# Side-chain requirements of a nanobody interface with the phosphocarrier protein HPr

A binder that covers exposed hydrocarbon on a protein surface must also accommodate the polar groups around it, which are costly to strip of water. The site studied here, on the phosphocarrier protein HPr from Desulfovibrionales, posed this problem across a largely helical face, where leucine, isoleucine and alanine lay among polar and charged side chains. All structures and binding outcomes below were computed, and none was tested by experiment.

Target sequence: MDTQTNVSETQRQYLTRRVCVVNELGLHARPAARLAQEAQKFSSRILLKAGAQEVDAKSILDILTLAARNGCGLEIMASGEDAAQAVEHLARLFRTKFQEG

Starting nanobody (VHH): QWQLVESGGGLVQAGGSLRLSCTASGFTVSNLPFAWYRQTAGNEREWVAFIDGGGDTNYAKSVKGRFTISRDNAKNTVYLQMNSLKPEDTAVYYCATYIRGRSGPLYIHWGQGTPVTVSS

Folding the sequences together gives this model.
């Protein structure tokens, strides 16, 4: 588990976590929907970053625009009261290939 | 020449129902994924429902069990049936799709929005 706390930004405190897309078909509609559903449970601002592209993790179409393939490294970035819980929860989704339950 | 036009919004009392329509012109909805979003003033758009090209659906937890997304390819239209409406559902509702650019990234195309007001 690769977790990194970033408190260096004076204007915004992000908690970040590096994750990898291990789904063979990549971050397609079904896992993207699951990710958005779970992200919406948290009040924090949550972003997914792939290279220079950052998208709203609570928006299924935004996630799909990443076109993240199997093997793609991403960063989960969260800011807010429940950011730590959000990062850990969402990282678990990546590790479990967005399985139900 | 791509257009998505939402309709069916309006004023409704809590507990009531509305059916929103999103009609495409300039392109065919068949096999494209569609989503409904909603937005209140000063806030970001919030995803609420999704349907893929094969007809599989997904919903935000806040609307699951109350809202149903569907498509009618013959009418080139996507629908959002909203039941058991709550004042918290008050928003401007947008439909959207994405397509793959020929040599570029996916782009999101948005409709103009249709306002929904749910009074208590």
């Amino acid at each position: 588990m690769d977790t990194q706390t970033n408190v260096s930004e004076t204007q915004r405190q992000y908690l970040t976590r590096r994750v990898c897309v291990v789904n063979e078909l990549g971050l397609h509609a079904r896992p993207a929907a699951r990710l958005a559903q779970e992200a919406q449970k948290f009040s924090s601002r949550i972003l997914l970053k792939a290279g220079a592209q950052e998208v709203d993790a609570k928006s299924i179409l935004d996630i799909l625009t990443l076109a993240a393939r199997n093997g793609c490294g991403l960063e989960i970035m969260a800011s807010g009261e429940d950011a730590a819980q959000a990062v850990e929860h969402l990282a678990r989704l990546f590790r479990t290939k967005f399985q139900e339950g | 020449q791509w257009q998505l036009v939402e309709s069916g919004g309006g004023l409704v009392q809590a507990g009531g129902s509305l059916r929103l329509s999103c009609t495409a012109s300039g392109f065919t909805v068949s096999n494209l994924p569609f989503a409904w979003y909603r937005q209140t003033a000063g806030n970001e758009r919030e995803w609420v429902a999704f349907i893929d090209g094969g007809g599989d659906t997904n919903y935000a937890k806040s609307v699951k069990g109350r809202f149903t997304i569907s498509r009618d390819n013959a009418k080139n239209t996507v629908y959002l049936q909203m039941n058991s409406l709550k004042p918290e559902d008050t928003a401007v509702y947008y439909c959207a799709t994405y397509i793959r650019g020929r040599s570029g990234p996916l782009y999101i195309h948005w409709g103009q929005g249709t306002p929904v007001t749910v009074s208590s």

Residues are numbered sequentially along each chain, without an antibody numbering scheme.

In the starting model, target L61 was surrounded by binder A35 in CDR1, Y37 in the framework, F50 in CDR2, and Y98 and I108 in CDR3. Binder Y37 also formed hydrogen bonds with target S59 and the L61 backbone. Elsewhere in the framework, W47 lay against target A36, Q37 and I60, and E44 formed a salt bridge with target R45. Each variant was built from the best design so far and compared with it.

## 1. A96->F

Adding A96->F to the starting binder was predicted to make binding much weaker. A96, at the base of CDR3, had only grazed target L61, and with phenylalanine there the binder could not be placed reliably. The position may have lacked room for a ring, and alanine was retained.

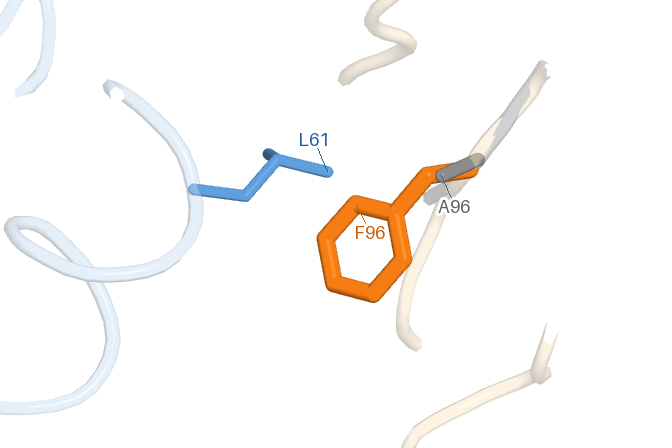
A96->F near target L61, with the variant laid onto the earlier pose, the old side chain in gray, the new one in orange and the target residue in blue. These views use one predicted model apiece and draw its polar contacts as dashes; the text follows the consensus of the predictions, so the two can differ.

## 2. T97->N

Against the starting design, the T97->N variant was predicted to bind more tightly. Both side chains at this CDR3 position made only marginal contact with target L61, and binder I108 lost its contact with target T65. The contacts therefore did not explain the gain. The edit was carried forward.

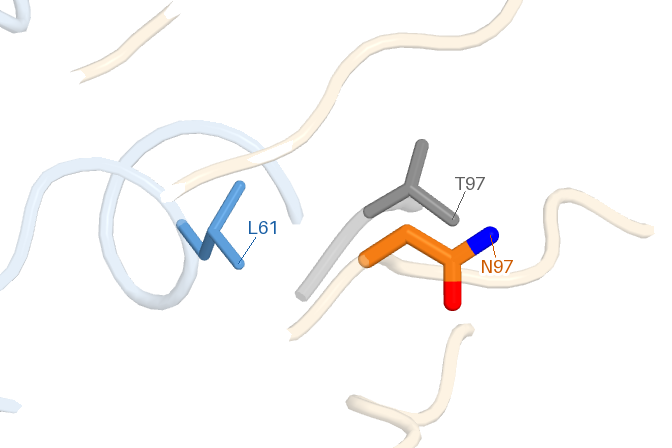
T97->N beside target L61.

## 3. F50->I/Y98->H/I108->L

Carrying F50->I/Y98->H/I108->L, the nanobody was expected to bind far more weakly than the best design so far. I50 kept target I60, L61 and L64 but no longer reached A29. H98 gave up target L64 for T65 and a hydrogen bond to D62, while L108 merely brushed L61. The pose shifted, bringing binder P33 against target L61 and L64 and letting binder D52 hydrogen-bond to the A29 backbone, but binder Y37 lost its bonds to S59 and the L61 backbone. The new interactions apparently did not repay these losses, although no single edit could be blamed. None was kept.

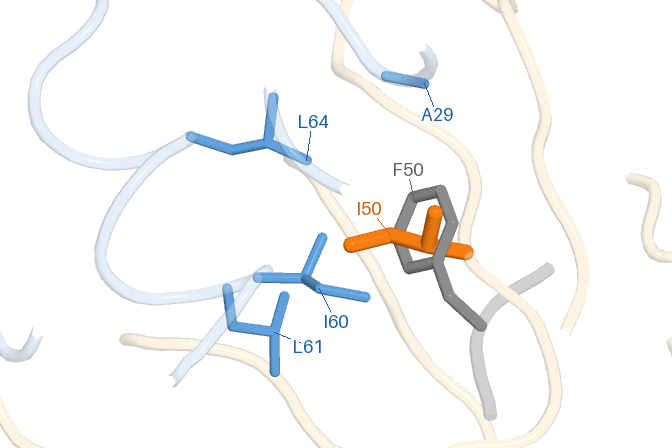
F50->I with target A29, I60, L61 and L64.

## 4. Y98->W

Y98->W was informative because it severely impaired predicted binding. Tyrosine at this CDR3 position had rested against target L61 and L64, whereas the tryptophan variant gave no dependable complex. The larger indole may have been hard to fit beside these leucines, and the edit was dropped.

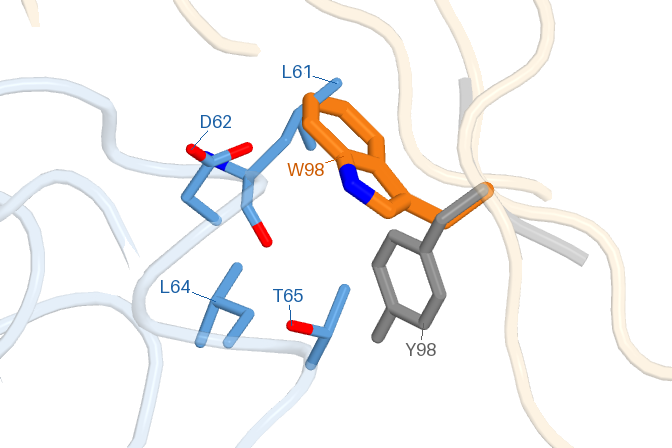
Y98->W laid onto the earlier pose, with target L61, D62, L64 and T65.

## 5. I108->V

Introducing I108->V was predicted to weaken binding greatly. I108 in CDR3 had contacted target L61 and D62, and the variant had no well-defined position on the target. Valine is one carbon smaller and may have covered this edge of the site less well, though the model could not confirm it. Isoleucine stayed.

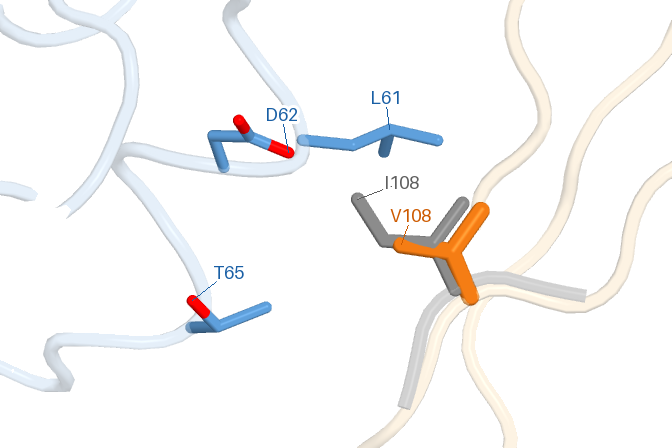
I108->V superposed on the earlier pose, with target L61, D62 and T65.

## 6. Y98->L

Compared with the best design so far, the Y98->L variant was computed to bind much more tightly. Leucine met the same target residues as tyrosine, L61 and L64, so the gain involved no new partner. Together with the tryptophan result, this suggested that a compact aliphatic side chain fitted these leucines better than a broad aromatic one. L98 was carried forward alongside N97.

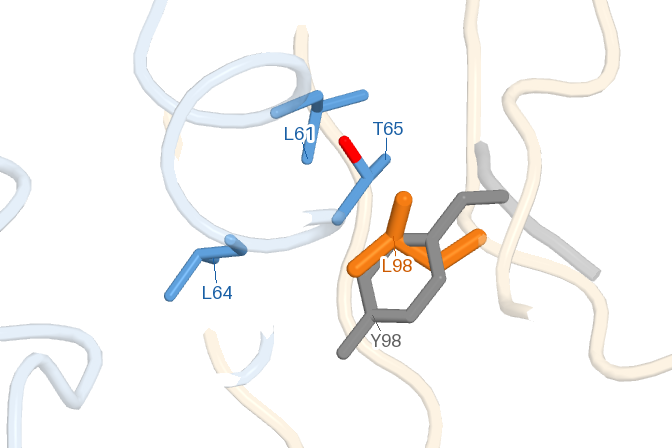
Y98->L with target L61, L64 and T65.

## 7. A35->S/F50->E/Y59->L

With A35->S/F50->E/Y59->L, the nanobody was predicted to be a far weaker binder, and no reliable complex emerged. Previously, A35 had touched target L61, F50 had spanned A29, I60, L61 and L64, and Y59 in CDR2 had made a backbone hydrogen bond to Q37. Burying a carboxylate in that nonpolar patch was a plausible cause, but its effect could not be separated from the other edits. All were discarded.

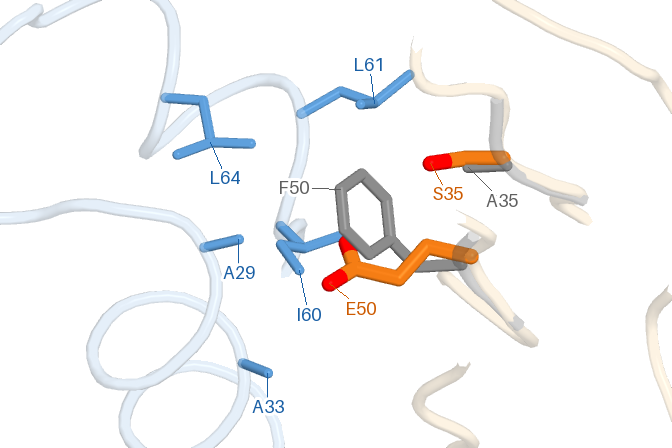
F50->E and A35->S laid onto the earlier pose, with target A29, A33, I60, L61 and L64.

## 8. F34->S/N58->Y/N97->V

F34->S/N58->Y/N97->V was informative because it improved predicted binding. In CDR2, N58 had contacted only target A33, while the longer tyrosine also reached R30. Position 34 in CDR1 had no persistent target contact before or after, and position 97 still only skimmed L61. Elsewhere, binder I108 regained target T65 and binder L98 lost L61. The added surface at position 58 may have helped, but the gain belonged to the edits as a group, and all were carried forward.

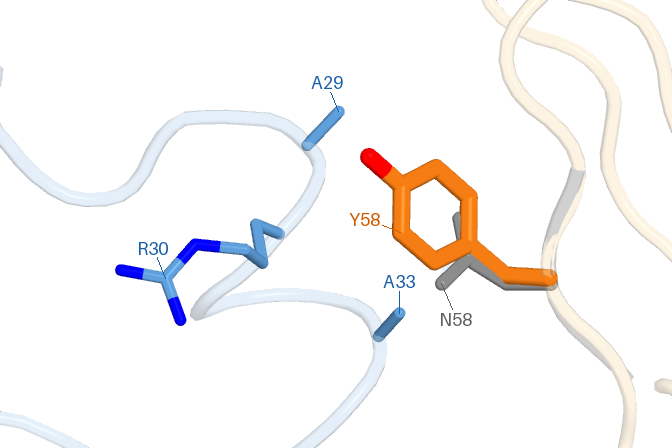
N58->Y with target A29, R30 and A33.

## 9. A96->M

Adding A96->M was expected to make binding much weaker. Alanine's slight contact with target L61 gave way to a complex that could not be modelled with confidence. Since flexible methionine fared poorly, as rigid phenylalanine had, size seemed the likelier obstacle. A96 was kept.

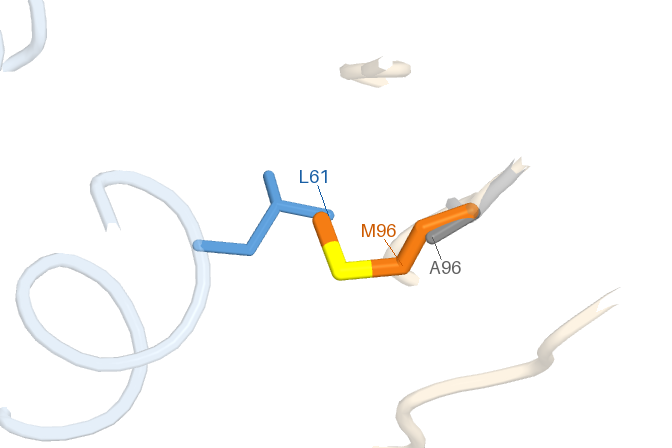
A96->M superposed on the earlier pose, near target L61.

## 10. V97->T

The V97->T variant and the best design so far were predicted to bind about equally. Threonine, the starting residue, resembles valine in shape and made the same glancing contact with target L61. Exchanging a methyl for a hydroxyl seemed to matter little here, and valine remained.

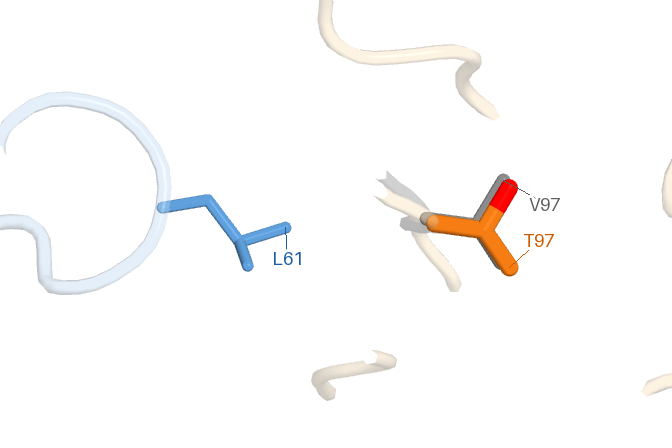
V97->T beside target L61.

## 11. D52->R

Carrying D52->R, the nanobody was expected to bind much as the best design so far did. Both residues at this CDR2 position lay against target A29. Tolerance of a charge reversal suggested that the charged group was largely exposed to solvent. The edit was not adopted.

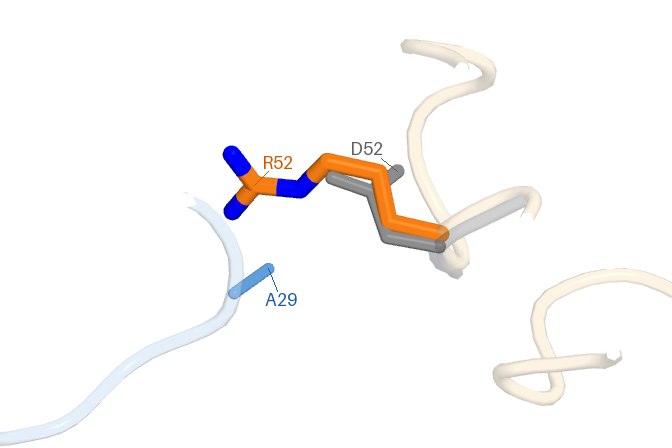
D52->R beside target A29.

## 12. Y58->S

Y58->S was of interest because it left predicted binding essentially unchanged. Tyrosine had leaned on target R30 and A33, whereas serine only brushed A33 and Q37. The ring thus appeared dispensable, which cautioned against crediting it with the gain in variant 8. With no advantage to serine, Y58 stayed.

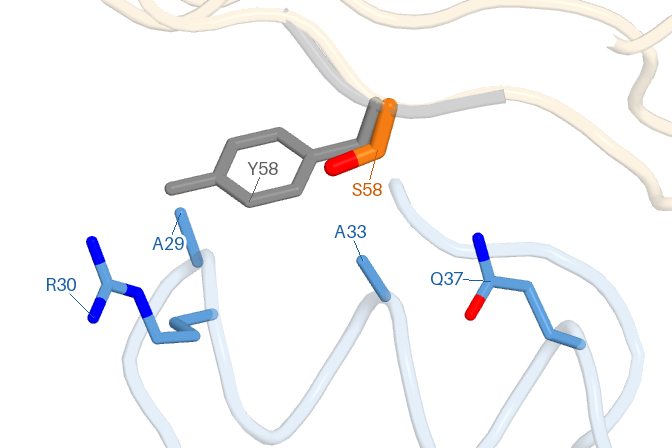
Y58->S with target A29, R30, A33 and Q37.

## 13. D52->N

Introducing D52->N was predicted to make no appreciable difference to binding. The neutral amide had a fainter contact with target A29 than aspartate did. Negative, positive and neutral residues had now performed alike, implying little dependence on charge at this position. D52 was retained.

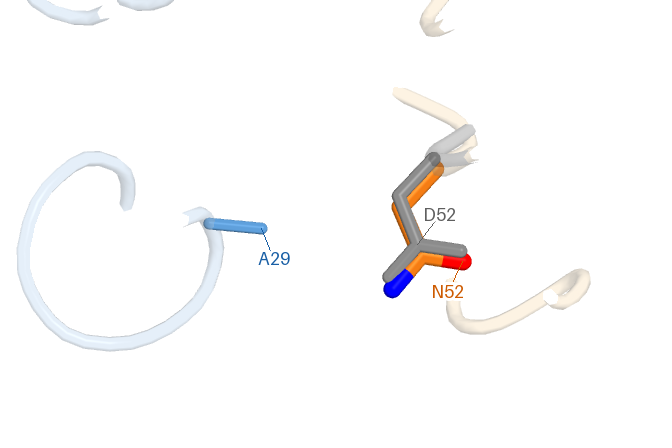
D52->N beside target A29.

## 14. I108->W

Relative to the best design so far, the I108->W variant was computed to bind far more weakly. Isoleucine had fitted against target L61, D62 and T65, while tryptophan left the binder without a trustworthy placement. The indole was probably too bulky for this stretch of helix, and the edit was rejected.

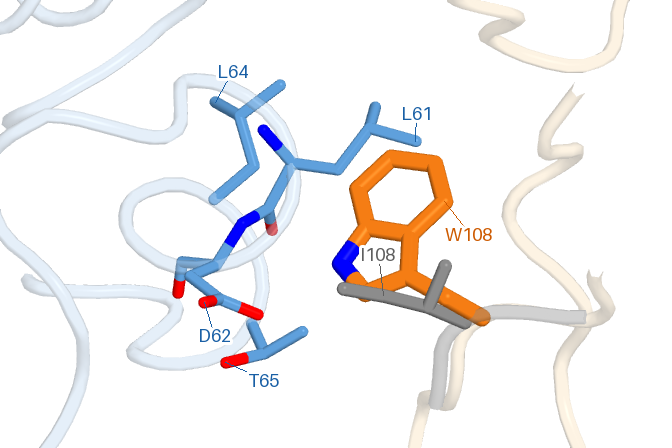
I108->W laid onto the earlier pose, with target L61, D62, L64 and T65.

## 15. P33->A/Y58->F/I108->V

With P33->A/Y58->F/I108->V, the nanobody was predicted to bind about as well as the best design so far. Binder position 33 in CDR1 still only grazed target L61, and F58 added target A29 to R30 and A33. V108 kept target L61 but lost D62 and T65. Valine had been very costly in variant 5, so its effect seemed to depend on context, either the accompanying edits or those adopted in between. The set was not carried forward.

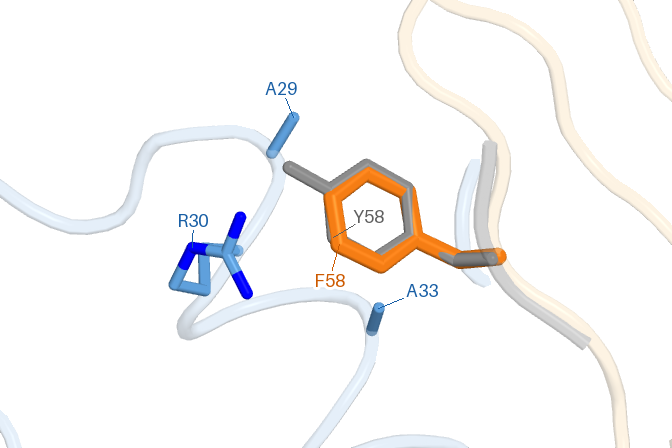
Y58->F with target A29, R30 and A33.

## 16. A96->F

A96->F, now in the background of variant 8, was of interest because it sharply impaired predicted binding. This time a complex was obtained, with F96 pressed against target L61, which alanine had scarcely reached. Binder L98 regained L61 and binder P105 met target A67, but binder L106 lost T65 and I108 lost D62. Bulk at the base of CDR3 may have disturbed the fit of the rest of the loop despite the added contacts. Alanine was again retained.

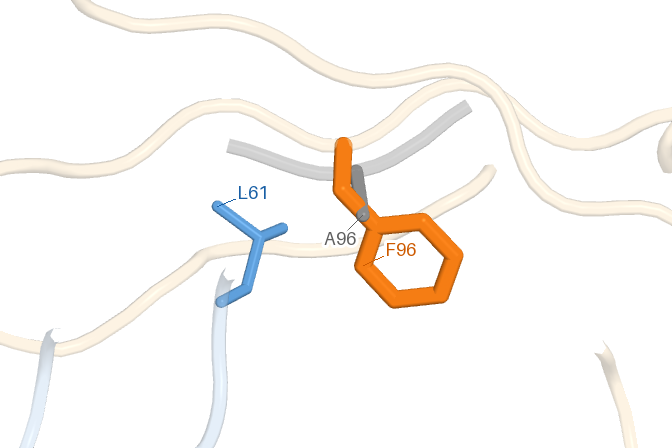
A96->F beside target L61.

## 17. F50->H/Y58->D/L106->I

Adding F50->H/Y58->D/L106->I was predicted to make binding much weaker. H50 held only target I60, losing A29, L61 and L64, and D58 kept A33 but lost R30. I106 in CDR3 preserved the contact with target T65, and binder L98 regained L61. Poorer nonpolar coverage by the smaller, more polar histidine was the likeliest explanation, although no variant isolated it. The edits were dropped.

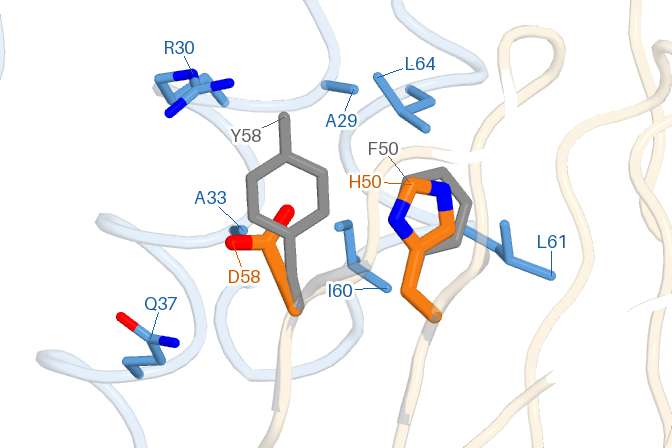
F50->H and Y58->D with target A29, R30, A33, Q37, I60, L61 and L64.

## 18. L106->T

Set against the best design so far, the L106->T variant was modelled as binding about the same. Threonine contacted target T65 as leucine had, suggesting that this contact did not need a large hydrophobic side chain. Leucine was left in place.

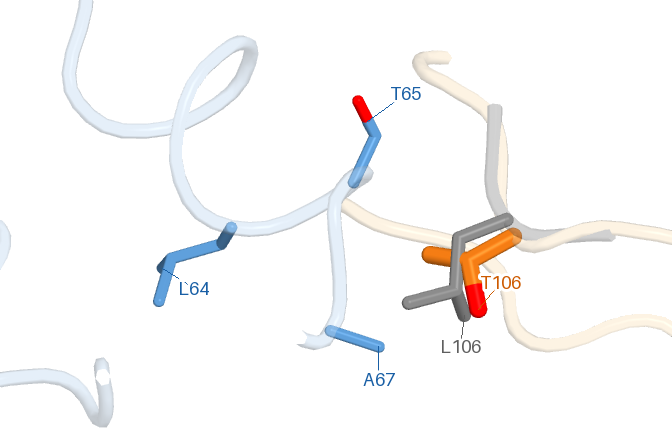
L106->T with target L64, T65 and A67.

## The best design and the preferences of the site

Variant 8 was the best design overall, with a confidently modelled interface and much stronger predicted binding than the start. Its net edits were F34->S/N58->Y/T97->V/Y98->L.

Final sequence: QWQLVESGGGLVQAGGSLRLSCTASGFTVSNLPSAWYRQTAGNEREWVAFIDGGGDTYYAKSVKGRFTISRDNAKNTVYLQMNSLKPEDTAVYYCAVLIRGRSGPLYIHWGQGTPVTVSS

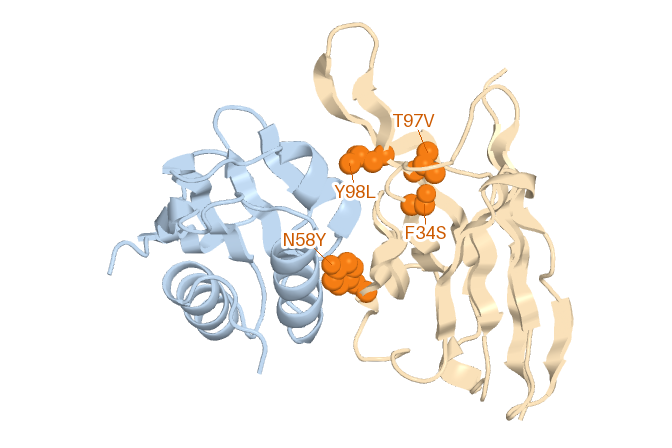
The final complex, with the target in pale blue, the binder in pale orange and the side chains that differ from the start as orange spheres.

The predictions favored a closely fitted nonpolar surface over target I60, L61 and L64. The clearest preference was for leucine at binder position 98, which far outperformed tyrosine, while tryptophan did far worse. Position 96 favored small alanine, and position 108 a medium, branched side chain, with isoleucine the safest choice and valine tolerated in only one context. Phenylalanine appeared to suit position 50, since every variant replacing it fared much worse, although each carried other edits too.

Around this core, binder Y37 supplied hydrogen bonds, W47 an aromatic surface and E44 a salt bridge. These were never edited, and A35 and Y59 were never edited alone, so their importance was inferred mainly from their contacts. Binder positions 52, 58 and 106 accepted quite different side chains, and position 97 took threonine as readily as valine.

The predictions therefore favored keeping F50, A96, L98 and I108 together with the framework contacts. They argued against added bulk at positions 96, 98 and 108 and, less directly, against smaller, polar or charged residues at position 50.